The target is a universal stress protein from Halobaculum.

Target sequence: MSDVLLGTVVVPVASPDDARVTATALDEYVDDIDRVTVVHVIERSGAPPEETGEEGRTGVSDEALAAFETAFDGSDVEGRRVYSTDVVDGILDVAAEVGATAVVFTPREGGRLVRYLSGDVALRLVTEAPIPVISLPRSDAEA

Starting nanobody (VHH), numbered sequentially like the target: QVQLQESGGGLVQPGGSLRLSCAASGTDLRNGMMGWYRQAPGKERELVASILRYGTFYYAESVEGRFTISRDNVKNTLYLQMNSLKPEDTAMYYCRDDEKQSWGQGTQVTVSS

Here is the predicted structure of the unmutated complex.
Amino acid sequence: MSDVLLGTVVVPVASPDDARVTATALDEYVDDIDRVTVVHVIERSGAPPEETGEEGRTGVSDEALAAFETAFDGSDVEGRRVYSTDVVDGILDVAAEVGATAVVFTPREGGRLVRYLSGDVALRLVTEAPIPVISLPRSDAEA
Amino acid sequence: QVQLQESGGGLVQPGGSLRLSCAASGTDLRNGMMGWYRQAPGKERELVASILRYGTFYYAESVEGRFTISRDNVKNTLYLQMNSLKPEDTAMYYCRDDEKQSWGQGTQVTVSS
């Protein structure tokens, strides 16, 4: 039996643009991937609001997940919207539930750790995840 | 031994609401691995909503915006608030402790005009 590092991967995305960039980067490895779960974490304390039809948060989540599903060439993709008080906990909870073999993300445009949702999110993923955490380059050619 | 007892099912009109409860004993809901599942006649049992170990909440797309899962750690009880019910929500609803793989007996929800 061969273990595949990218067999079942969890892909956190923060926005439609982030989702498109990540999907494009991940496409370079599509032949190695069996299944992708793209996840968007809505950060909040406690349970979701009782009126869950509000457009702001779920609308952005829907757009991000759809953007990934549209941009990624692989055939086995599942989108998940989840709610957590901590983005890292949300990502890792999903990874555990789906039996992920890796968490895969791209650095956000802008390059500075403090400029995207939390500079600590990537660091915490690397230090806390029980599975490999992989940062894919956005576009390589520019040296 | 884990015992899960669901209640709150019943017959309601389309557009109505129900609140399901799952009283747990022999397990501590603070561990956070609980879910609501449903099975309609002739269909496979499906996950409806869950609370994961670190408090992450998940909802199936078919119930998003209409159902809300919650828990009361003092009463050791899991809830499912179901609003805007539709005929396709008709099913037997089960509470499950996902860590212990224990099921409740189920409570019937029927949505009919």
């Amino acid at each position: 039996m061969s273990d595949v590092l990218l067999g079942t991967v969890v892909v956190p995305v923060a926005s439609p643009d982030d989702a498109r960039v990540t999907a494009t980067a991940l496409d370079e490895y599509v032949d190695d991937i069996d299944r992708v779960t793209v996840v968007h974490v809505i950060e909040r304390s406690g349970a979701p609001p009782e009126e869950t039809g509000e457009e702001g948060r779920t609308g952005v989540s829907d757009e991000a997940l759809a953007a990934f599903e549209t941009a990624f060439d692989g055939s086995d993709v599942e989108g998940r919207r989840v709610y957590s008080t901590d983005v890292v906990d949300g990502i890792l909870d999903v990874a555990a539930e789906v039996g992920a073999t890796a968490v895969v993300f791209t650095p956000r445009e802008g390059g500075r750790l403090v400029r995207y949702l939390s500079g600590d999110v990537a660091l915490r993923l690397v230090t806390e995840a029980p599975i490999p955490v992989i940062s894919l380059p956005r576009s390589d050619a520019e040296a | 031994q884990v015992q899960l007892q669901e209640s709150g099912g019943g017959l309601v009109q389309p557009g109505g609401s129900l609140r399901l409860s799952c009283a747990a004993s022999g397990t501590d809901l603070r561990n956070g691995m609980m879910g609501w599942y449903r099975q309609a006649p002739g269909k496979e049992r499906e996950l409806v909503a869950s609370i994961l170990r670190y408090g992450t909440f998940y909802y199936a797309e078919s119930v998003e915006g209409r159902f809300t899962i919650s828990r009361d750690n003092v009463k050791n009880t899991l809830y499912l608030q179901m609003n805007s019910l539709k005929p396709e929500d008709t099913a037997m609803y089960y509470c499950r402790d996902d860590e212990k793989q224990s099921w409740g007996q189920g409570t019937q929800v029927t949505v009919s005009s």

All structures and binding outcomes here come from computational prediction, and none has been measured.

Could Leu52→Tyr/Thr56→Met give the binder a tighter hold on the target?

Prediction: No, a far looser hold. In the starting design, our first baseline, both residues lie in the binder's CDR2 loop. Leu52 rests against Asp93 and Glu97 on a target helix, while Thr56 packs against the target's Val82, Gly90 and Asp93 and hydrogen-bonds to Asp93. The variant has no reliable docked arrangement. Both replacements are larger and may crowd the interface, but we cannot divide the blame.

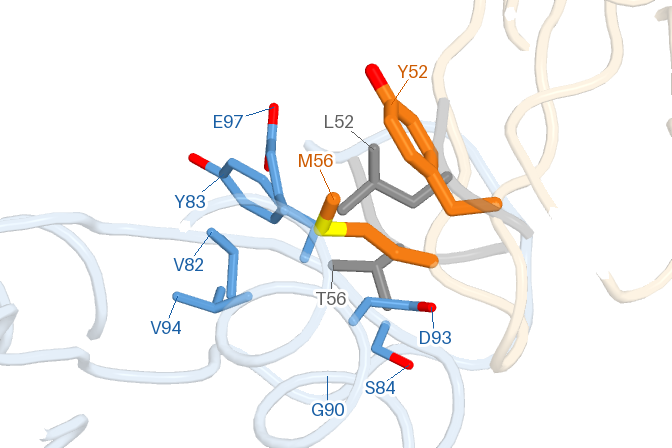
Leu52→Tyr/Thr56→Met near the target's Val82, Gly90, Asp93 and Glu97, with old side chains gray, new ones orange and target residues blue. These views use one predicted model apiece and draw its polar contacts as dashes; only those that persist from model to model count as bonds in the text.

Tell me whether the Thr56→Leu variant gains or loses affinity for the target.

Prediction: It loses a great deal of affinity. This mutation alone leaves the model unable to place the binder with confidence. Threonine sits between the target's strand, at Val82, and its helix, at Gly90 and Asp93. Leucine is probably too bulky for that space, and it has no hydroxyl to offer Asp93.

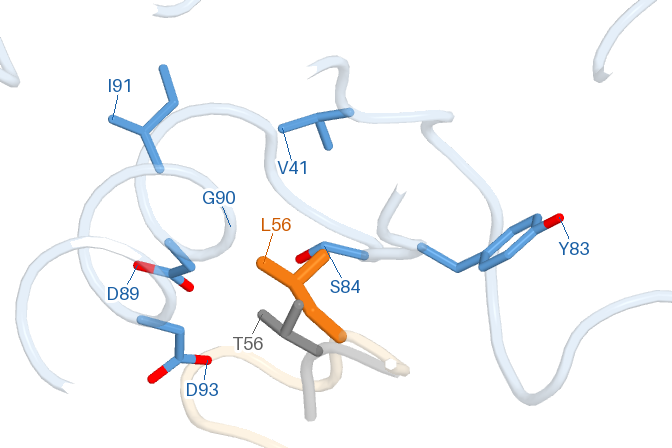
Thr56→Leu overlaid on the baseline pose, near the target's Tyr83, Gly90 and Asp93.

Does Leu52→Asn disrupt the binder's association with the target?

Prediction: Yes, association is severely disrupted, and no convincing complex emerges. Although the target's Asp93 and Glu97 are charged, their side chains contain carbon segments that leucine can lie against. Asparagine is similar in size but polar, and presumably makes a poor substitute in that packing.

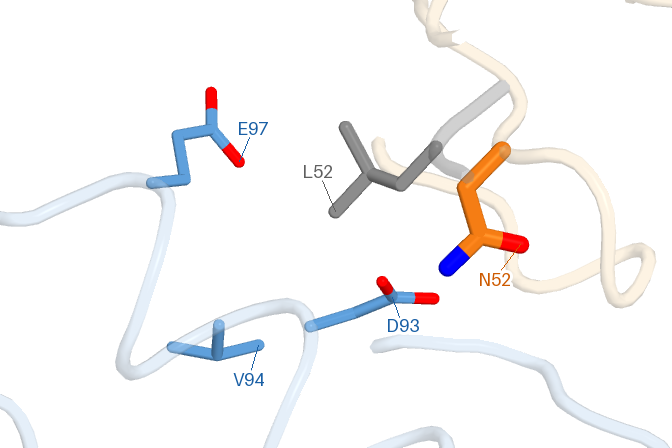
Leu52→Asn overlaid on the baseline pose, beside the target's Asp93, Val94 and Glu97.

True or false: relative to the baseline, Tyr54→Arg would favor binding to the target.

Prediction: True. Tyrosine at this CDR2 position packs against the target's Asp89 and Asp93, and its backbone hydrogen-bonds to Asp93. Arginine keeps all of that, adds packing against the target's Leu92, and forms salt bridges with Asp89 and Glu128. A long, positively charged side chain seems well matched to this acidic patch. The variant becomes the baseline.

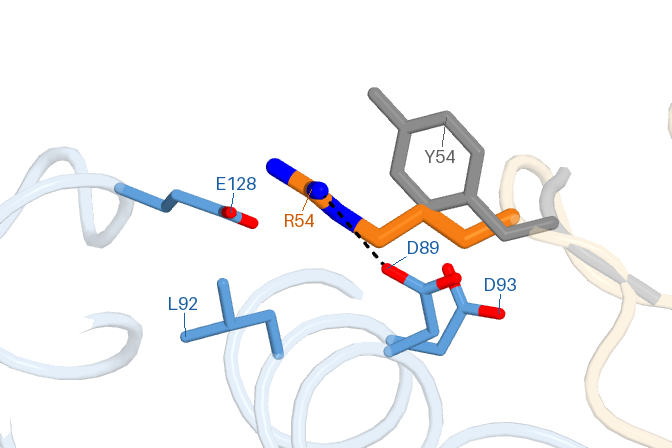
Tyr54→Arg with the target's Asp89, Leu92, Asp93 and Glu128.

In which direction does Gly55→Asp/Asp98→Met shift affinity for the target?

Prediction: Upward; affinity likely rises. In CDR2, Gly55 only grazes the target's Tyr83 and Asp93, and aspartate does much the same while also brushing Ser84. In CDR3, Asp98 has no consistent contact, whereas methionine lightly touches the target's Glu97. The binder's framework residue Glu64 also gains packing against Tyr83.

Removing a negative charge near Glu97 may help, but these light contacts explain little, and neither mutation is tried alone. Both are carried into the new baseline.

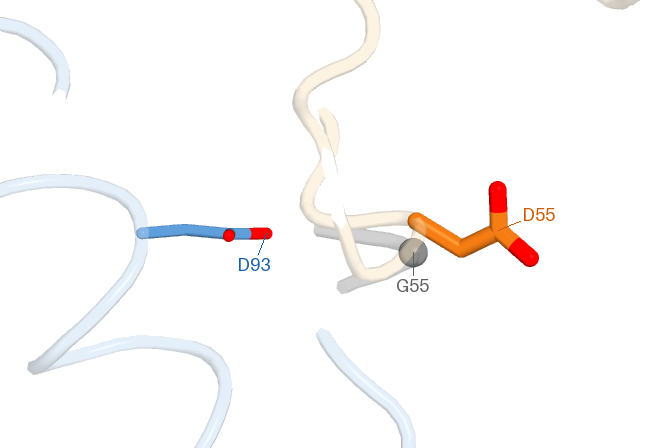
Gly55→Asp beside the target's Asp93.

Could Arg54→Gly give the binder a tighter hold on the target?

Prediction: No, a much looser hold. Arginine's packing against the target's Asp89, Leu92 and Asp93 shrinks to faint contact with Ser84 and Asp93. The backbone hydrogen bonds to Asp93 from binder positions 54 and 56 both disappear. Glycine thus seems to cost more than a side chain, perhaps because its flexibility unsettles the loop.

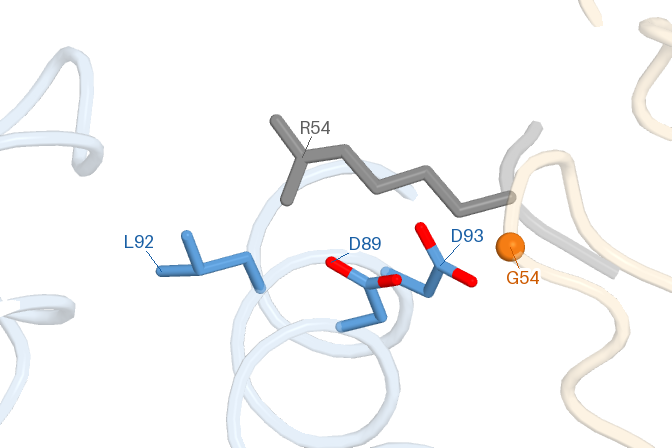
Arg54→Gly with the target's Asp89, Leu92 and Asp93.

Does the Leu52→Val variant gain or lose affinity for the target?

Prediction: It loses affinity. Valine still packs against the target's Asp93 and Glu97, and new contacts appear: binder Met33 meets target Ala96, while binder Ser50 and Thr56 hydrogen-bond to target Glu97 and Ser84, respectively. However, the binder's Arg54 loses its packing on Leu92 and Asp93 and its backbone bond to Asp93. The shorter, differently branched side chain may reseat the loop at Arg54's expense.

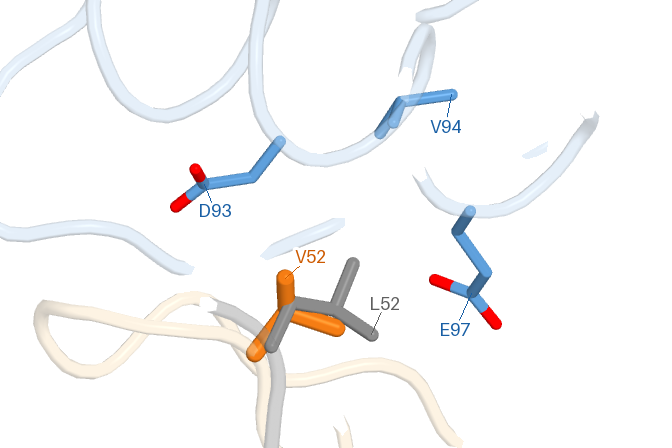
Leu52→Val against the target's Asp93, Val94 and Glu97.

Does Thr56→Ala disrupt the binder's association with the target?

Prediction: Yes, association is weakened. Alanine keeps the backbone hydrogen bond and the packing with the target's Asp93, but gives up the side-chain hydrogen bond and the contacts with Val82 and Gly90. The complex survives, as it does not with leucine, which suggests that underfilling this space costs less than overfilling it. Threonine stays.

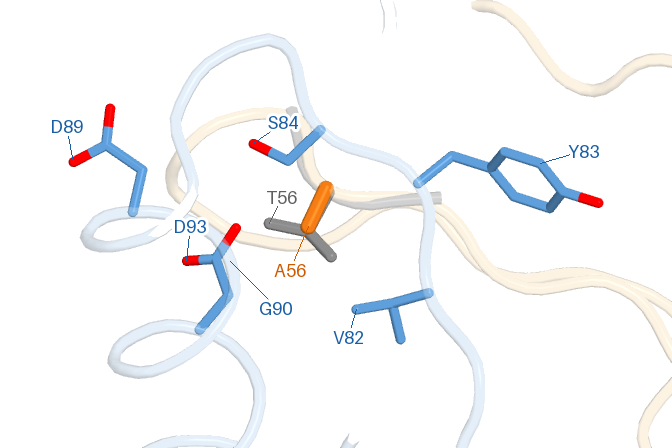
Thr56→Ala near the target's Val82, Gly90 and Asp93.

True or false: compared with the baseline, Tyr59→Asp would favor binding to the target.

Prediction: False; it would disfavor binding. Tyr59, in CDR2, packs against Tyr83 on the target's strand. Aspartate still touches Tyr83, hydrogen-bonds to it and forms a salt bridge with the target's Arg81. But the binder shifts, and its Glu64 loses its own salt bridge to Arg81 and its hydrogen bond and packing with Tyr83.

Aspartate apparently takes over Glu64's partners while sacrificing an aromatic ring. New contacts from binder Tyr58 to target Val82 and Glu97 do not make up the difference.

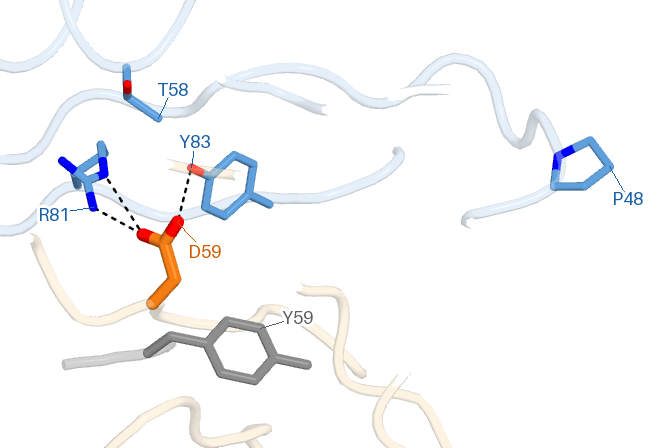
Tyr59→Asp with the target's Arg81 and Tyr83.

Predict the direction in which Phe57→Leu shifts affinity for the target.

Prediction: Upward; affinity likely rises. Phe57, also in CDR2, packs against the target's Tyr83, and the two backbones share a hydrogen bond. Leucine preserves that bond and packs instead against Arg44 in a target loop. The backbone link evidently needs no aromatic ring, and the smaller side chain may fit better along arginine's carbon chain. This variant is now the baseline.

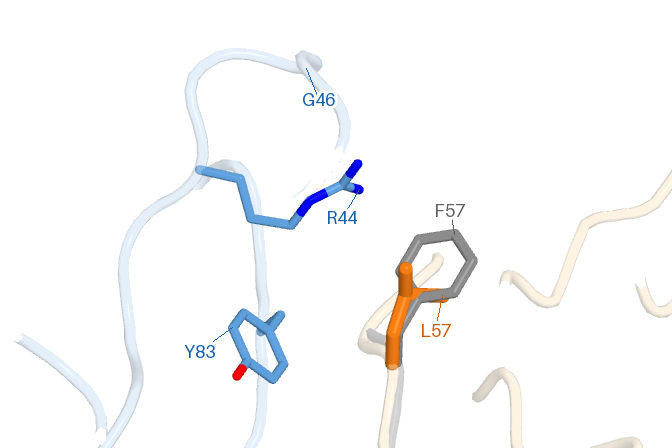
Phe57→Leu among the target's Arg44, Gly46 and Tyr83.

Could Leu52→Glu give the binder a tighter hold on the target?

Prediction: No, a far looser hold. Leucine packs against both Asp93 and Glu97 of the target. Glutamate retains only the Asp93 packing and brings its negative charge close to Glu97. Repulsion, together with the loss of a hydrophobic contact, is the likely cause.

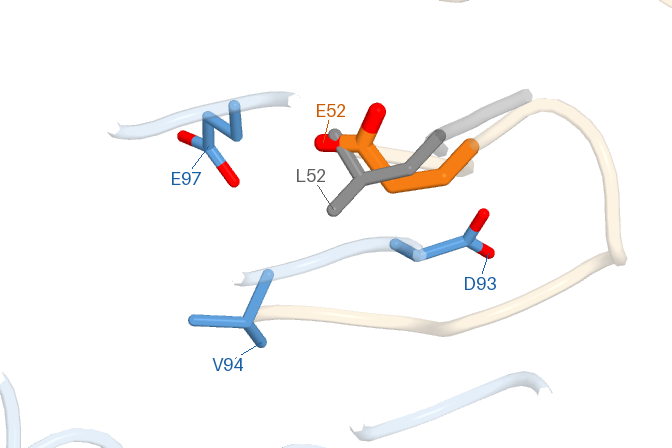
Leu52→Glu facing the target's Asp93, Val94 and Glu97.

Tell me whether the Leu52→Ile variant gains or loses affinity for the target.

Prediction: It loses affinity, and by a wide margin. Isoleucine packs against the same target residues, Asp93 and Glu97. Yet the binder's Arg54 and Thr56 both lose their backbone bonds to Asp93, and Arg54 stops packing against it. New salt bridges, from binder Arg53 to target Asp93 and from binder Asp55 to target Arg44, fail to compensate, as does a hydrogen bond from Asp55 to target Thr85.

Isoleucine, like valine, branches next to the backbone, and both disturb Arg54. Shape appears to matter here as well as hydrophobicity.

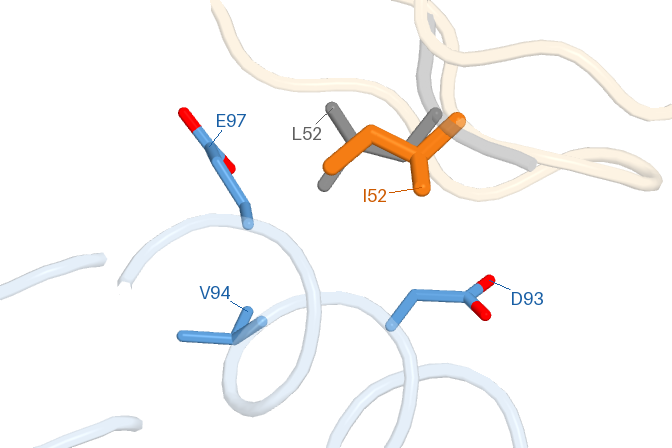
Leu52→Ile against the target's Asp93, Val94 and Glu97.

Does Thr56→Arg disrupt the binder's association with the target?

Prediction: Yes, association is badly disrupted, with no dependable binding position left. Arginine suits binder position 54, and the target's acidic Asp93 is close to this position too. But threonine fits snugly against Val82 and Gly90 while bonding to Asp93 through both backbone and side chain. A complementary charge is probably of little use where the side chain has no room.

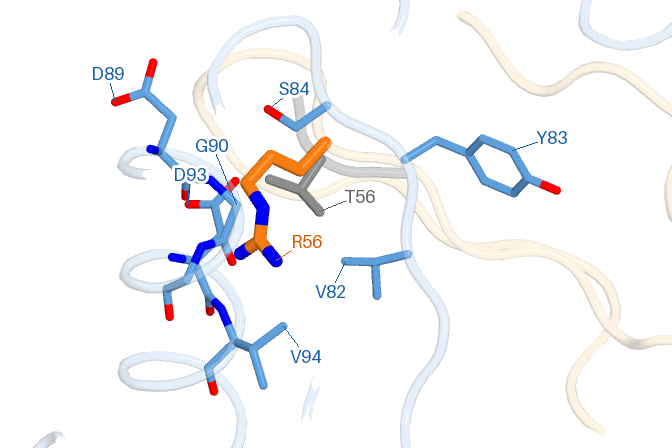
Thr56→Arg overlaid on the baseline pose, near the target's Val82, Asp89, Gly90 and Asp93.

True or false: relative to the baseline, Arg53→Tyr/Thr56→Phe would favor binding to the target.

Prediction: False; it would strongly disfavor binding, and the model finds no trustworthy complex. Arg53, in CDR2, only skims the target's Asp93 and Ala96, whereas Thr56 is closely engaged with Val82, Gly90 and Asp93. Phenylalanine is the natural suspect, given how other large residues fare at 56, but the effect of Tyr53 cannot be separated out.

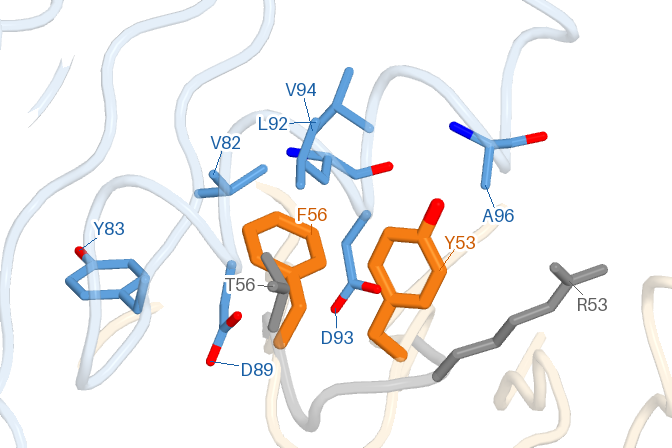
Arg53→Tyr/Thr56→Phe overlaid on the baseline pose, near the target's Val82, Asp93 and Ala96.

Which way does Tyr59→Gly shift affinity for the target?

Prediction: Downward; affinity likely drops sharply. Glycine has no side chain to lay against the target's Tyr83, and the binder no longer docks with any certainty. Aspartate, which still touches Tyr83, costs less. That suggests this contact helps seat the binder, though added backbone flexibility could also contribute.

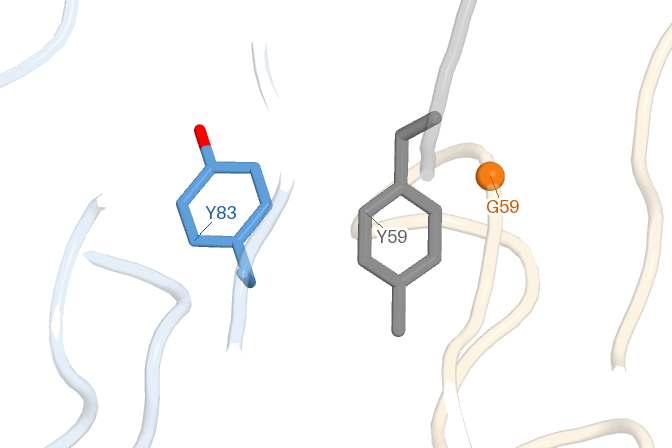
Tyr59→Gly beside the target's Tyr83.

The best design overall carries Tyr54→Arg/Gly55→Asp/Phe57→Leu/Asp98→Met. It is predicted to bind far better than the starting nanobody, with a confidently modelled interface.

Final sequence: QVQLQESGGGLVQPGGSLRLSCAASGTDLRNGMMGWYRQAPGKERELVASILRRDTLYYAESVEGRFTISRDNVKNTLYLQMNSLKPEDTAMYYCRDMEKQSWGQGTQVTVSS

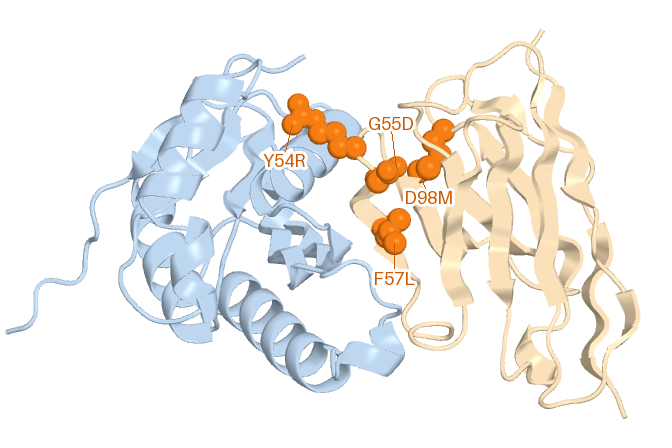
The final complex, with the target pale blue, the binder pale orange and the side chains that differ from the start as orange spheres.

So what does this target want? The predictions favor a CDR2 loop that spans its acidic helix and the neighboring strand. On the helix side, they favor leucine at binder position 52, against Asp93 and Glu97, with binder Met33 also touching Glu97. Position 54 does best with a long, positive arginine that reaches Asp89, Leu92 and Glu128. Position 56 calls for threonine, small enough to fit by Val82 and Gly90 and able to hydrogen-bond to Asp93.

On the strand side, they favor leucine at binder position 57, touching the target's Arg44 and backbone-bonded to Tyr83, an aromatic tyrosine at 59 against Tyr83, and glutamate at 64 paired with Arg81. The binder's Asp55 and Met98 are supported only as a pair.

They disfavor bulk or a trim to alanine at 56, polar, acidic or beta-branched replacements at 52, glycine at 54 or 59, and aspartate at 59. Above all, they favor keeping the backbone bonds from binder positions 54 and 56 to the target's Asp93, since every variant seen to trade one away for other contacts is predicted to bind less well.